The target is a fungal (Dikarya) protein containing a flavodoxin-like domain, and the sequence used here may represent just that domain. The binder, a nanobody, sits against a site made of a β-strand, the loop that follows it and the neighbouring helices.

Target sequence: MSIFRLVTVNTTPERAKRLIGRVAEGVKDRYTIVHAANADNIDDVKPTLEREQPDVLFTASMWTPEQAQEIVTIAKQTVPGIKTFSIPYGLHNERGPDAIVEFITENLPNILGPGTRSGL

Starting nanobody: QVQLQESGGGLVQPGGSLRLSCAASGRTSGIYSMSWFRQAPGKEREFVAVAFVSDGGTFYADSVQGRFTVSRDDAKNTVYLQMNSLKPEDTAVYYCAILAPDSSGSFSYYWGQGTQVTVSA

The two are predicted to dock like this:
Amino acid sequence: MSIFRLVTVNTTPERAKRLIGRVAEGVKDRYTIVHAANADNIDDVKPTLEREQPDVLFTASMWTPEQAQEIVTIAKQTVPGIKTFSIPYGLHNERGPDAIVEFITENLPNILGPGTRSGL
Amino acid sequence: QVQLQESGGGLVQPGGSLRLSCAASGRTSGIYSMSWFRQAPGKEREFVAVAFVSDGGTFYADSVQGRFTVSRDDAKNTVYLQMNSLKPEDTAVYYCAILAPDSSGSFSYYWGQGTQVTVSA
């Protein structure tokens, strides 16, 4: 069973925890997802990634595309080979938290590969 | 990867209208959102509008709500910005941005080169 460790970059850590928890539960038959940490601001991204060495970094929906790109740049310089996944700017404001869970869940195969789904 | 081609900018009088277009080409599968941003001289780039591909939802900055309409043509992977009731403060370079997967599977933003909109008498 492949274990995937995620770091989120979200100014609201408790929301990040709840959303990732919902994703992990919804995909537990295909993936083992561990929410390793959240960076509360851009300045915390590098030290968090150095410590955690995750497989994937998610940028939350409050980051403008420019801020998200800054975070992604830091991530790829800090952990070569890291996968990054930017949540669309404005998605939470437009459609609420259910849309975030759906977006992540639908696109996990593109980020992580098919998981154990092909083994079913 | 993905290439963005913007058009439709120009000079218009206050109260006038313009329609911007941005066509995405190349590897366009998996585009999740198509957005407009703008940058006035000496200011930071700011969000204008976004269209979400999956369900056609839209979201606007407060400063343009009710005056600007974002729409898209799925068959052409093209996003439009209809700008009505233009004001001098709308003067800026307008940028298209899309959120799409790259070859590694990461979801990242891709940017156009921008098109100038000038609103003056």

Residues are numbered sequentially along each chain, not by an antibody scheme. All structures are modelled, and every verdict on binding is predicted from them rather than measured. Each variant is compared with the parent sequence, the best design up to that point.

### Variant 1: L99Y/S106Y

L99Y/S106Y, in CDR3, leaves predicted binding about the same. Binder Y99 keeps leucine's contact with target P88 and hydrogen-bonds to the target's S86 backbone, while binder Y106 loses serine's bond to the backbone of target T84. Links to target K76 and K83 also disappear, so gains and losses may cancel. The parent sequence stays.

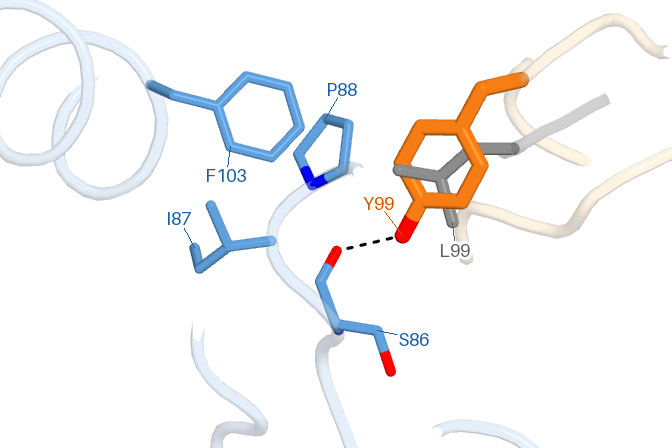
L99Y, with the old side chain in gray, the new one in orange and target S86, I87, P88 and F103 in blue. In every panel, a dashed line is a polar contact in that particular model; only those that persist from model to model count as bonds in the text.

### Variant 2: F107P/S108F

F107P/S108F is predicted to weaken binding and is dropped. Binder F107, in CDR3, pairs backbone to backbone with target T84 and rests against target F85, F103 and N107, whereas binder S108 hardly reaches the target. Proline lacks a backbone NH and could disrupt strand pairing, but the variant has no reliable pose and neither change is isolated.

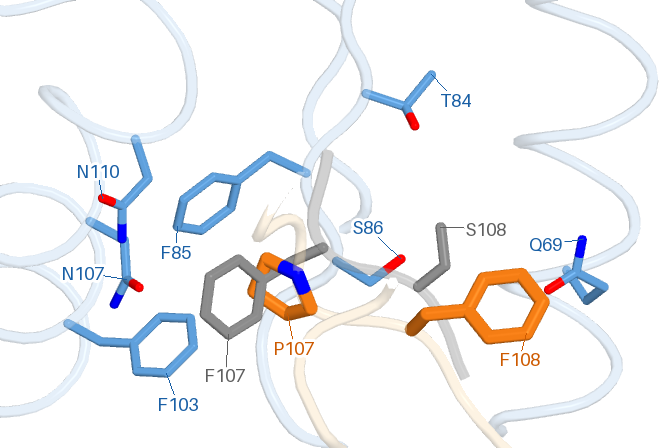
F107P/S108F near target T84, F85, F103 and N107.

### Variant 3: S106A

S106A lowers predicted affinity and is not kept. Alanine lacks the hydroxyl that bonds to the backbone of target T84. That loss may matter, though the new pose is uncertain and variant 1 tolerates losing the bond when tyrosines replace binder L99 and S106.

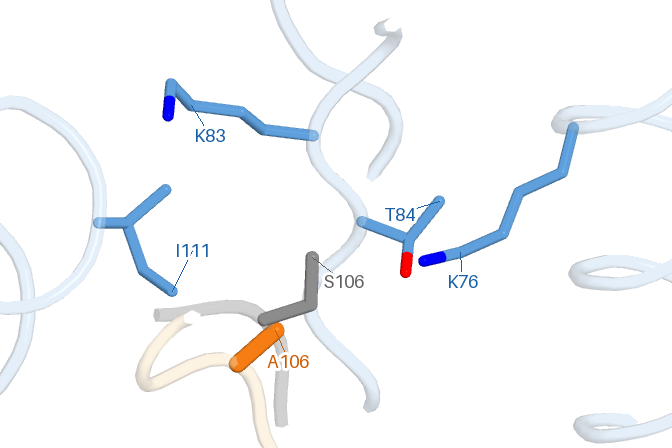
S106A beside target K83 and T84.

### Variant 4: Y32A

Y32A, in CDR1, is predicted to strengthen binding and enters the parent sequence. Tyrosine lies against target P88 and F103, while alanine touches only F103. The salt bridge from binder D102 to target K76 also goes. These losses do not explain the gain, though the large ring may be an awkward fit.

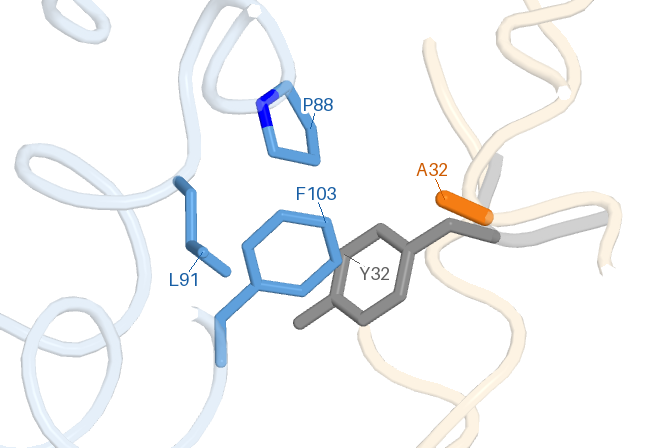
Y32A with target P88, L91 and F103.

### Variant 5: S106N

S106N makes little difference to predicted binding, so serine stays. Asparagine preserves the hydrogen bond to the target's T84 backbone and leans on target K83. Its amide appears to stand in for the hydroxyl.

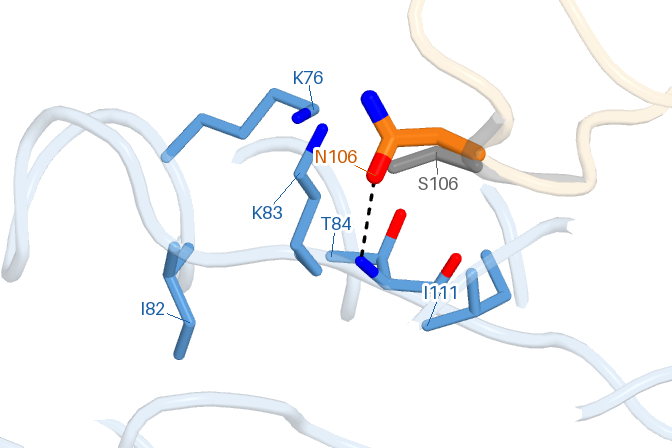
S106N near target K83 and T84.

### Variant 6: L99A

Weaker binding is predicted for L99A, and the parent sequence keeps leucine. Leucine covers target S86 and P88, but alanine only grazes P88. Lost nonpolar packing probably outweighs the hydrogen bonds that appear elsewhere in CDR3.

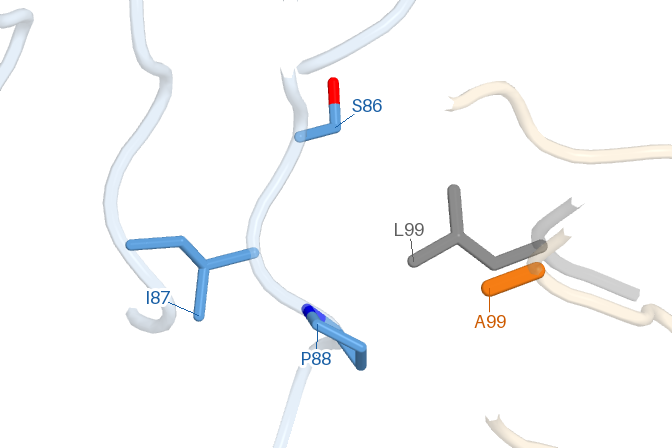
L99A opposite target S86, I87 and P88.

### Variant 7: Y109I

Y109I is predicted to weaken binding greatly and is discarded. This CDR3 tyrosine nestles against P65 and A68 in a target helix and hydrogen-bonds to the backbone of target Y89. Isoleucine has neither its reach nor its hydroxyl, a plausible cause, although no dependable pose shows what happens.

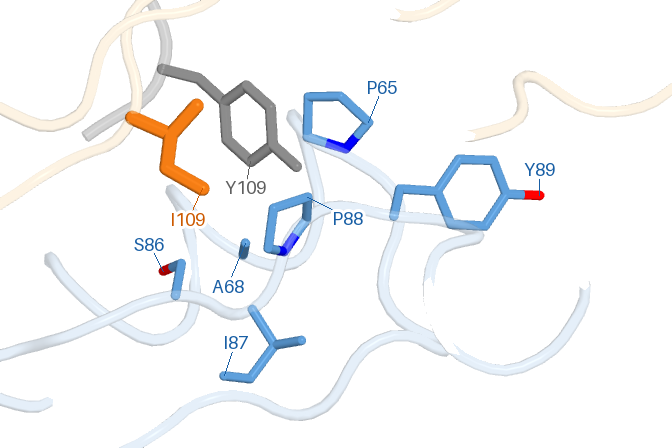
Y109I among target P65, A68 and Y89.

### Variant 8: A32Y/F107L

With A32Y/F107L, predicted binding falls sharply, and neither change is kept. The first restores the less favoured tyrosine in CDR1, and the second removes the aromatic ring lying on target F85 and N107. Both may contribute, but their shares are unknown and the pose is unresolved.

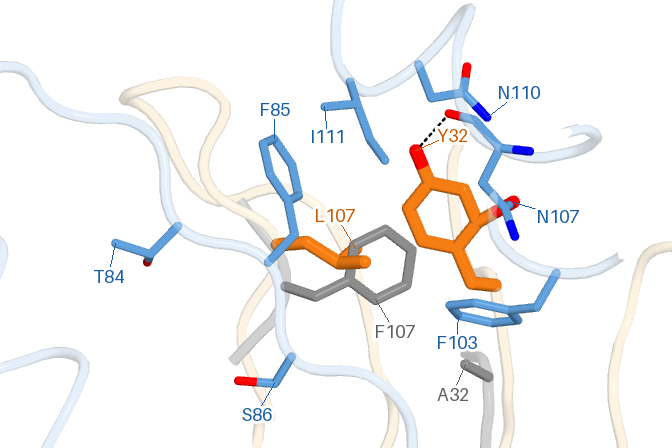
A32Y/F107L, with target T84, F85, F103 and N107.

### Variant 9: A32G

A32G is predicted to leave binding essentially unchanged, so alanine remains. Glycine only brushes target P88 and F103, while binder F52 gains contact with target R95. Smallness at binder position 32 may matter more than alanine's contact with target F103.

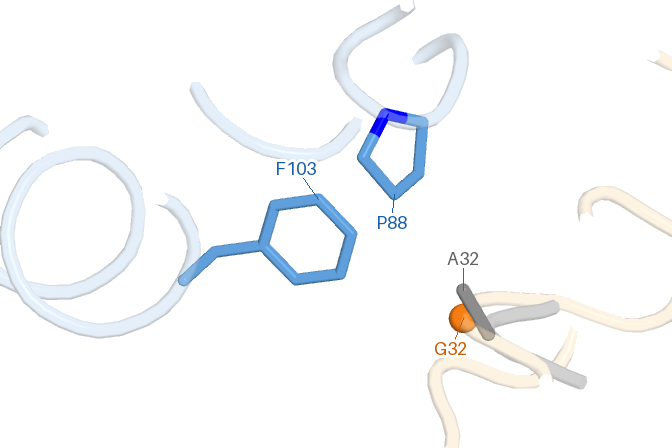
A32G beside target P88 and F103.

### Variant 10: S108E

Stronger binding is predicted for S108E, which is carried forward. Serine has no stable partner, whereas glutamate forms a salt bridge with target K76 and a hydrogen bond with target T84. Binder F107 also gains a backbone bond to target S86. The longer, negative side chain seems to reach the lysine and steady CDR3 along the strand.

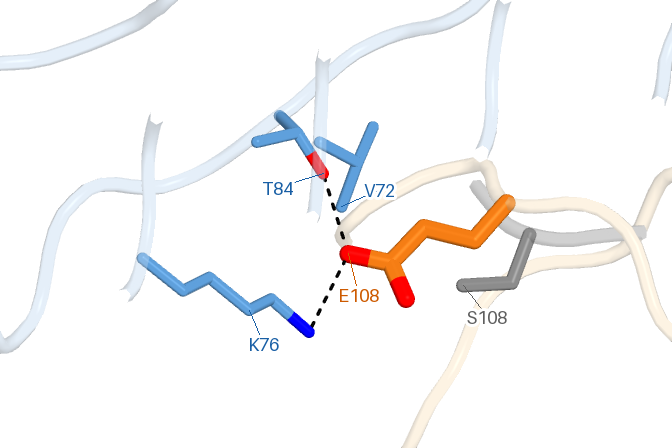
S108E with target V72, K76 and T84.

### Variant 11: S33A

S33A, in CDR1, is predicted to weaken binding, leaving the parent sequence as it is. Alanine settles against target P88, which serine scarcely meets. The contacts give no reason for the decline.

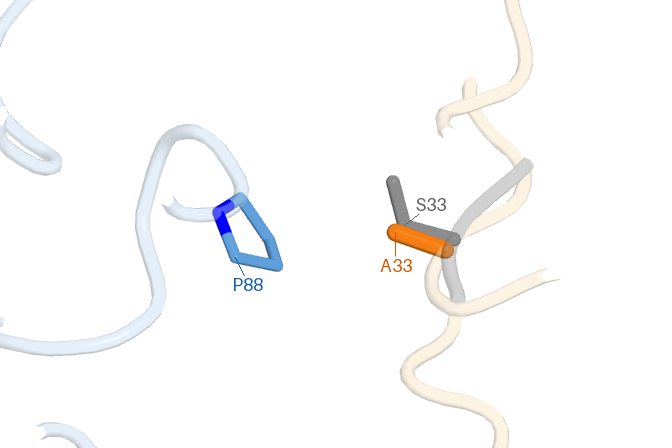
S33A next to target P88.

### Variant 12: L99V/S106N

L99V/S106N improves predicted binding, and both changes are kept. Valine holds target P88 but gives up S86, and asparagine maintains the bond to the target's T84 backbone. Binder S33 now also presses on target P88. The neutral result for S106N points toward valine, whose branched shape suits extended backbones, but that result comes from an earlier parent sequence, so credit remains uncertain.

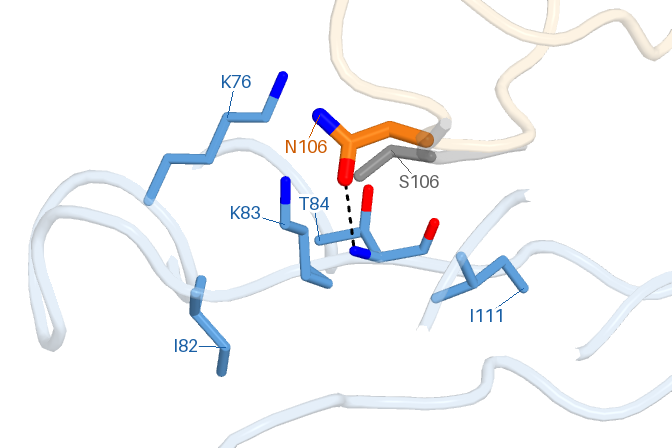
The S106N change of L99V/S106N, near target K83 and T84.

### Variant 13: A97I

A97I is predicted to strengthen binding and joins the parent sequence. At the base of CDR3, alanine makes no lasting contact, while isoleucine reaches target P65. The larger hydrophobic group probably fills space beside the proline ring. Binder F37 also gains contact with target Y89, although hydrogen bonds to target Q69 are lost.

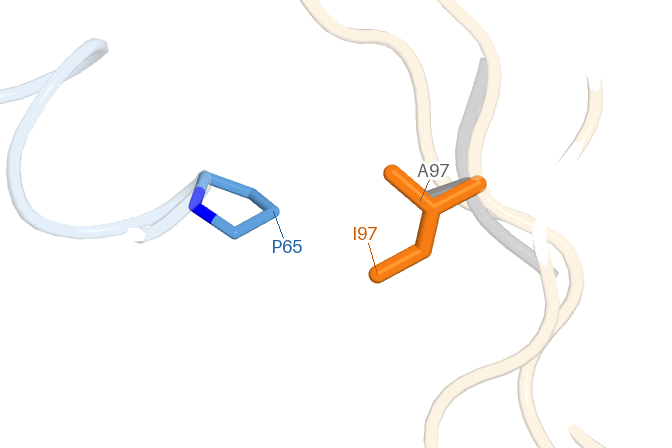
A97I beside target P65.

### Variant 14: F52L

F52L, in CDR2, reduces predicted affinity, so the parent sequence stands. Phenylalanine spans target P88, G90, L91 and E94, whereas leucine retains only L91. Poorer coverage of the loop may be the cost in this background. Binder D55 meanwhile trades one like-charged neighbour, target E94, for another, E102.

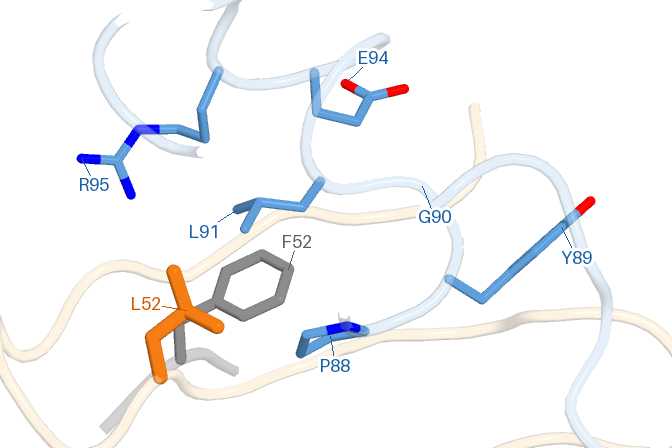
F52L along target P88, G90, L91 and E94.

### Variant 15: G57L

G57L is predicted to weaken binding severely and is rejected. Leucine reaches target R95, but binder F52 loses contact with target E94. That exchange hardly accounts for so large an effect. Glycine may allow a CDR2 turn that leucine strains.

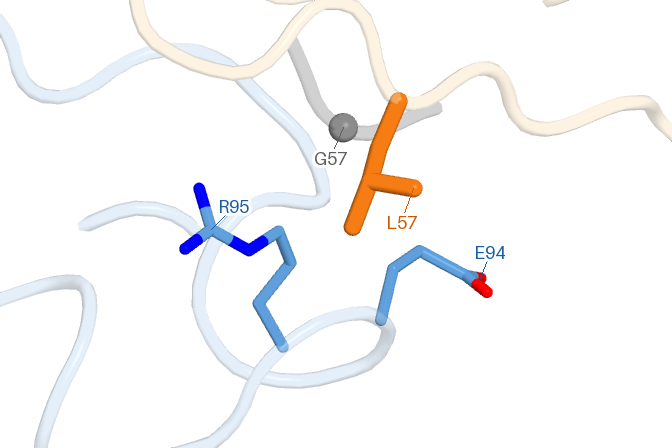
G57L near target E94 and R95.

### Variant 16: S33A/F52L

S33A/F52L is predicted to strengthen binding and is adopted, although each change alone is unfavourable in the parent sequence it is tried on. Binder A33 stays on target P88, and binder L52 now reaches target F103 as well as L91. Binder F47 and S54 gain contacts with target G90 and E106 respectively, while binder D55 loses its salt bridge to target R95. The smaller alanine may let leucine settle into a position that serine disfavours.

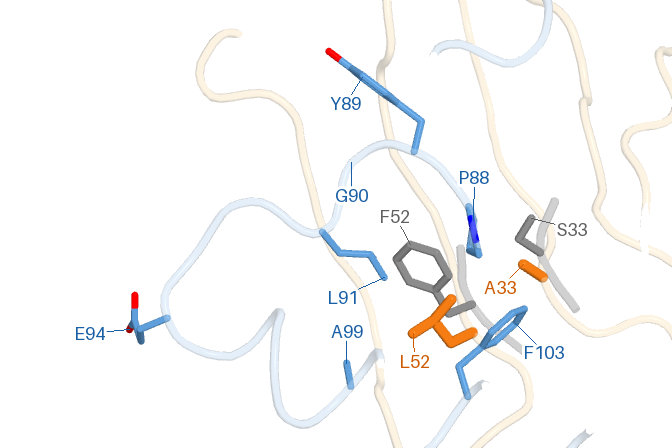
S33A/F52L with target P88, L91 and F103.

### The resulting design

The best design is variant 16, which carries Y32A/S33A/F52L/A97I/L99V/S106N/S108E. It is predicted to bind far more strongly than the starting nanobody, and its interface is modelled with confidence.

Final sequence: QVQLQESGGGLVQPGGSLRLSCAASGRTSGIAAMSWFRQAPGKEREFVAVALVSDGGTFYADSVQGRFTVSRDDAKNTVYLQMNSLKPEDTAVYYCIIVAPDSSGNFEYYWGQGTQVTVSA

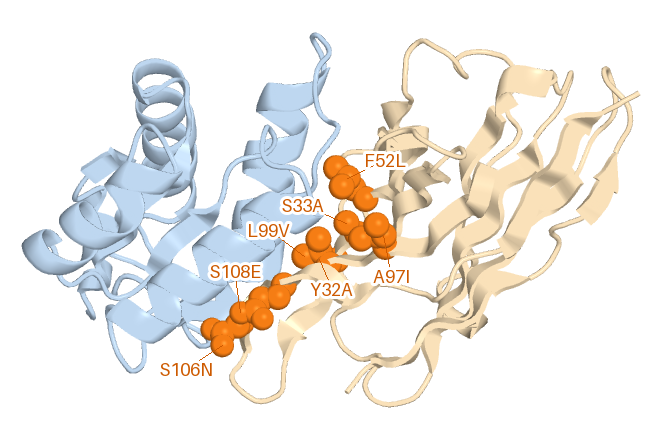
The final complex, with the target in pale blue, the binder in pale orange and side chains that differ from the start as orange spheres.

### What this target wants

The predictions favour a CDR3 that pairs with the target strand at T84 and S86. Along it, the binder does well with a small hydrogen-bonding residue at 106, phenylalanine at 107 against target F85, and glutamate at 108 facing target K76. Binder Y109 links the helix at target P65 to the target's Y89 backbone. Branched hydrophobic residues suit the target's prolines, with binder I97 on P65 and binder V99 on P88. Binder framework residues F37, F47 and W111 add aromatic packing, and R45 pairs with target E66.

Around target P88, L91 and F103, the models prefer a small residue at binder position 32, and binder A33 and L52 together rather than singly. They argue against tyrosine at binder position 32, leucine in place of G57, alanine at 99 or 106, and isoleucine at 109. Keeping binder F107 also looks prudent, although it is only ever replaced alongside another change.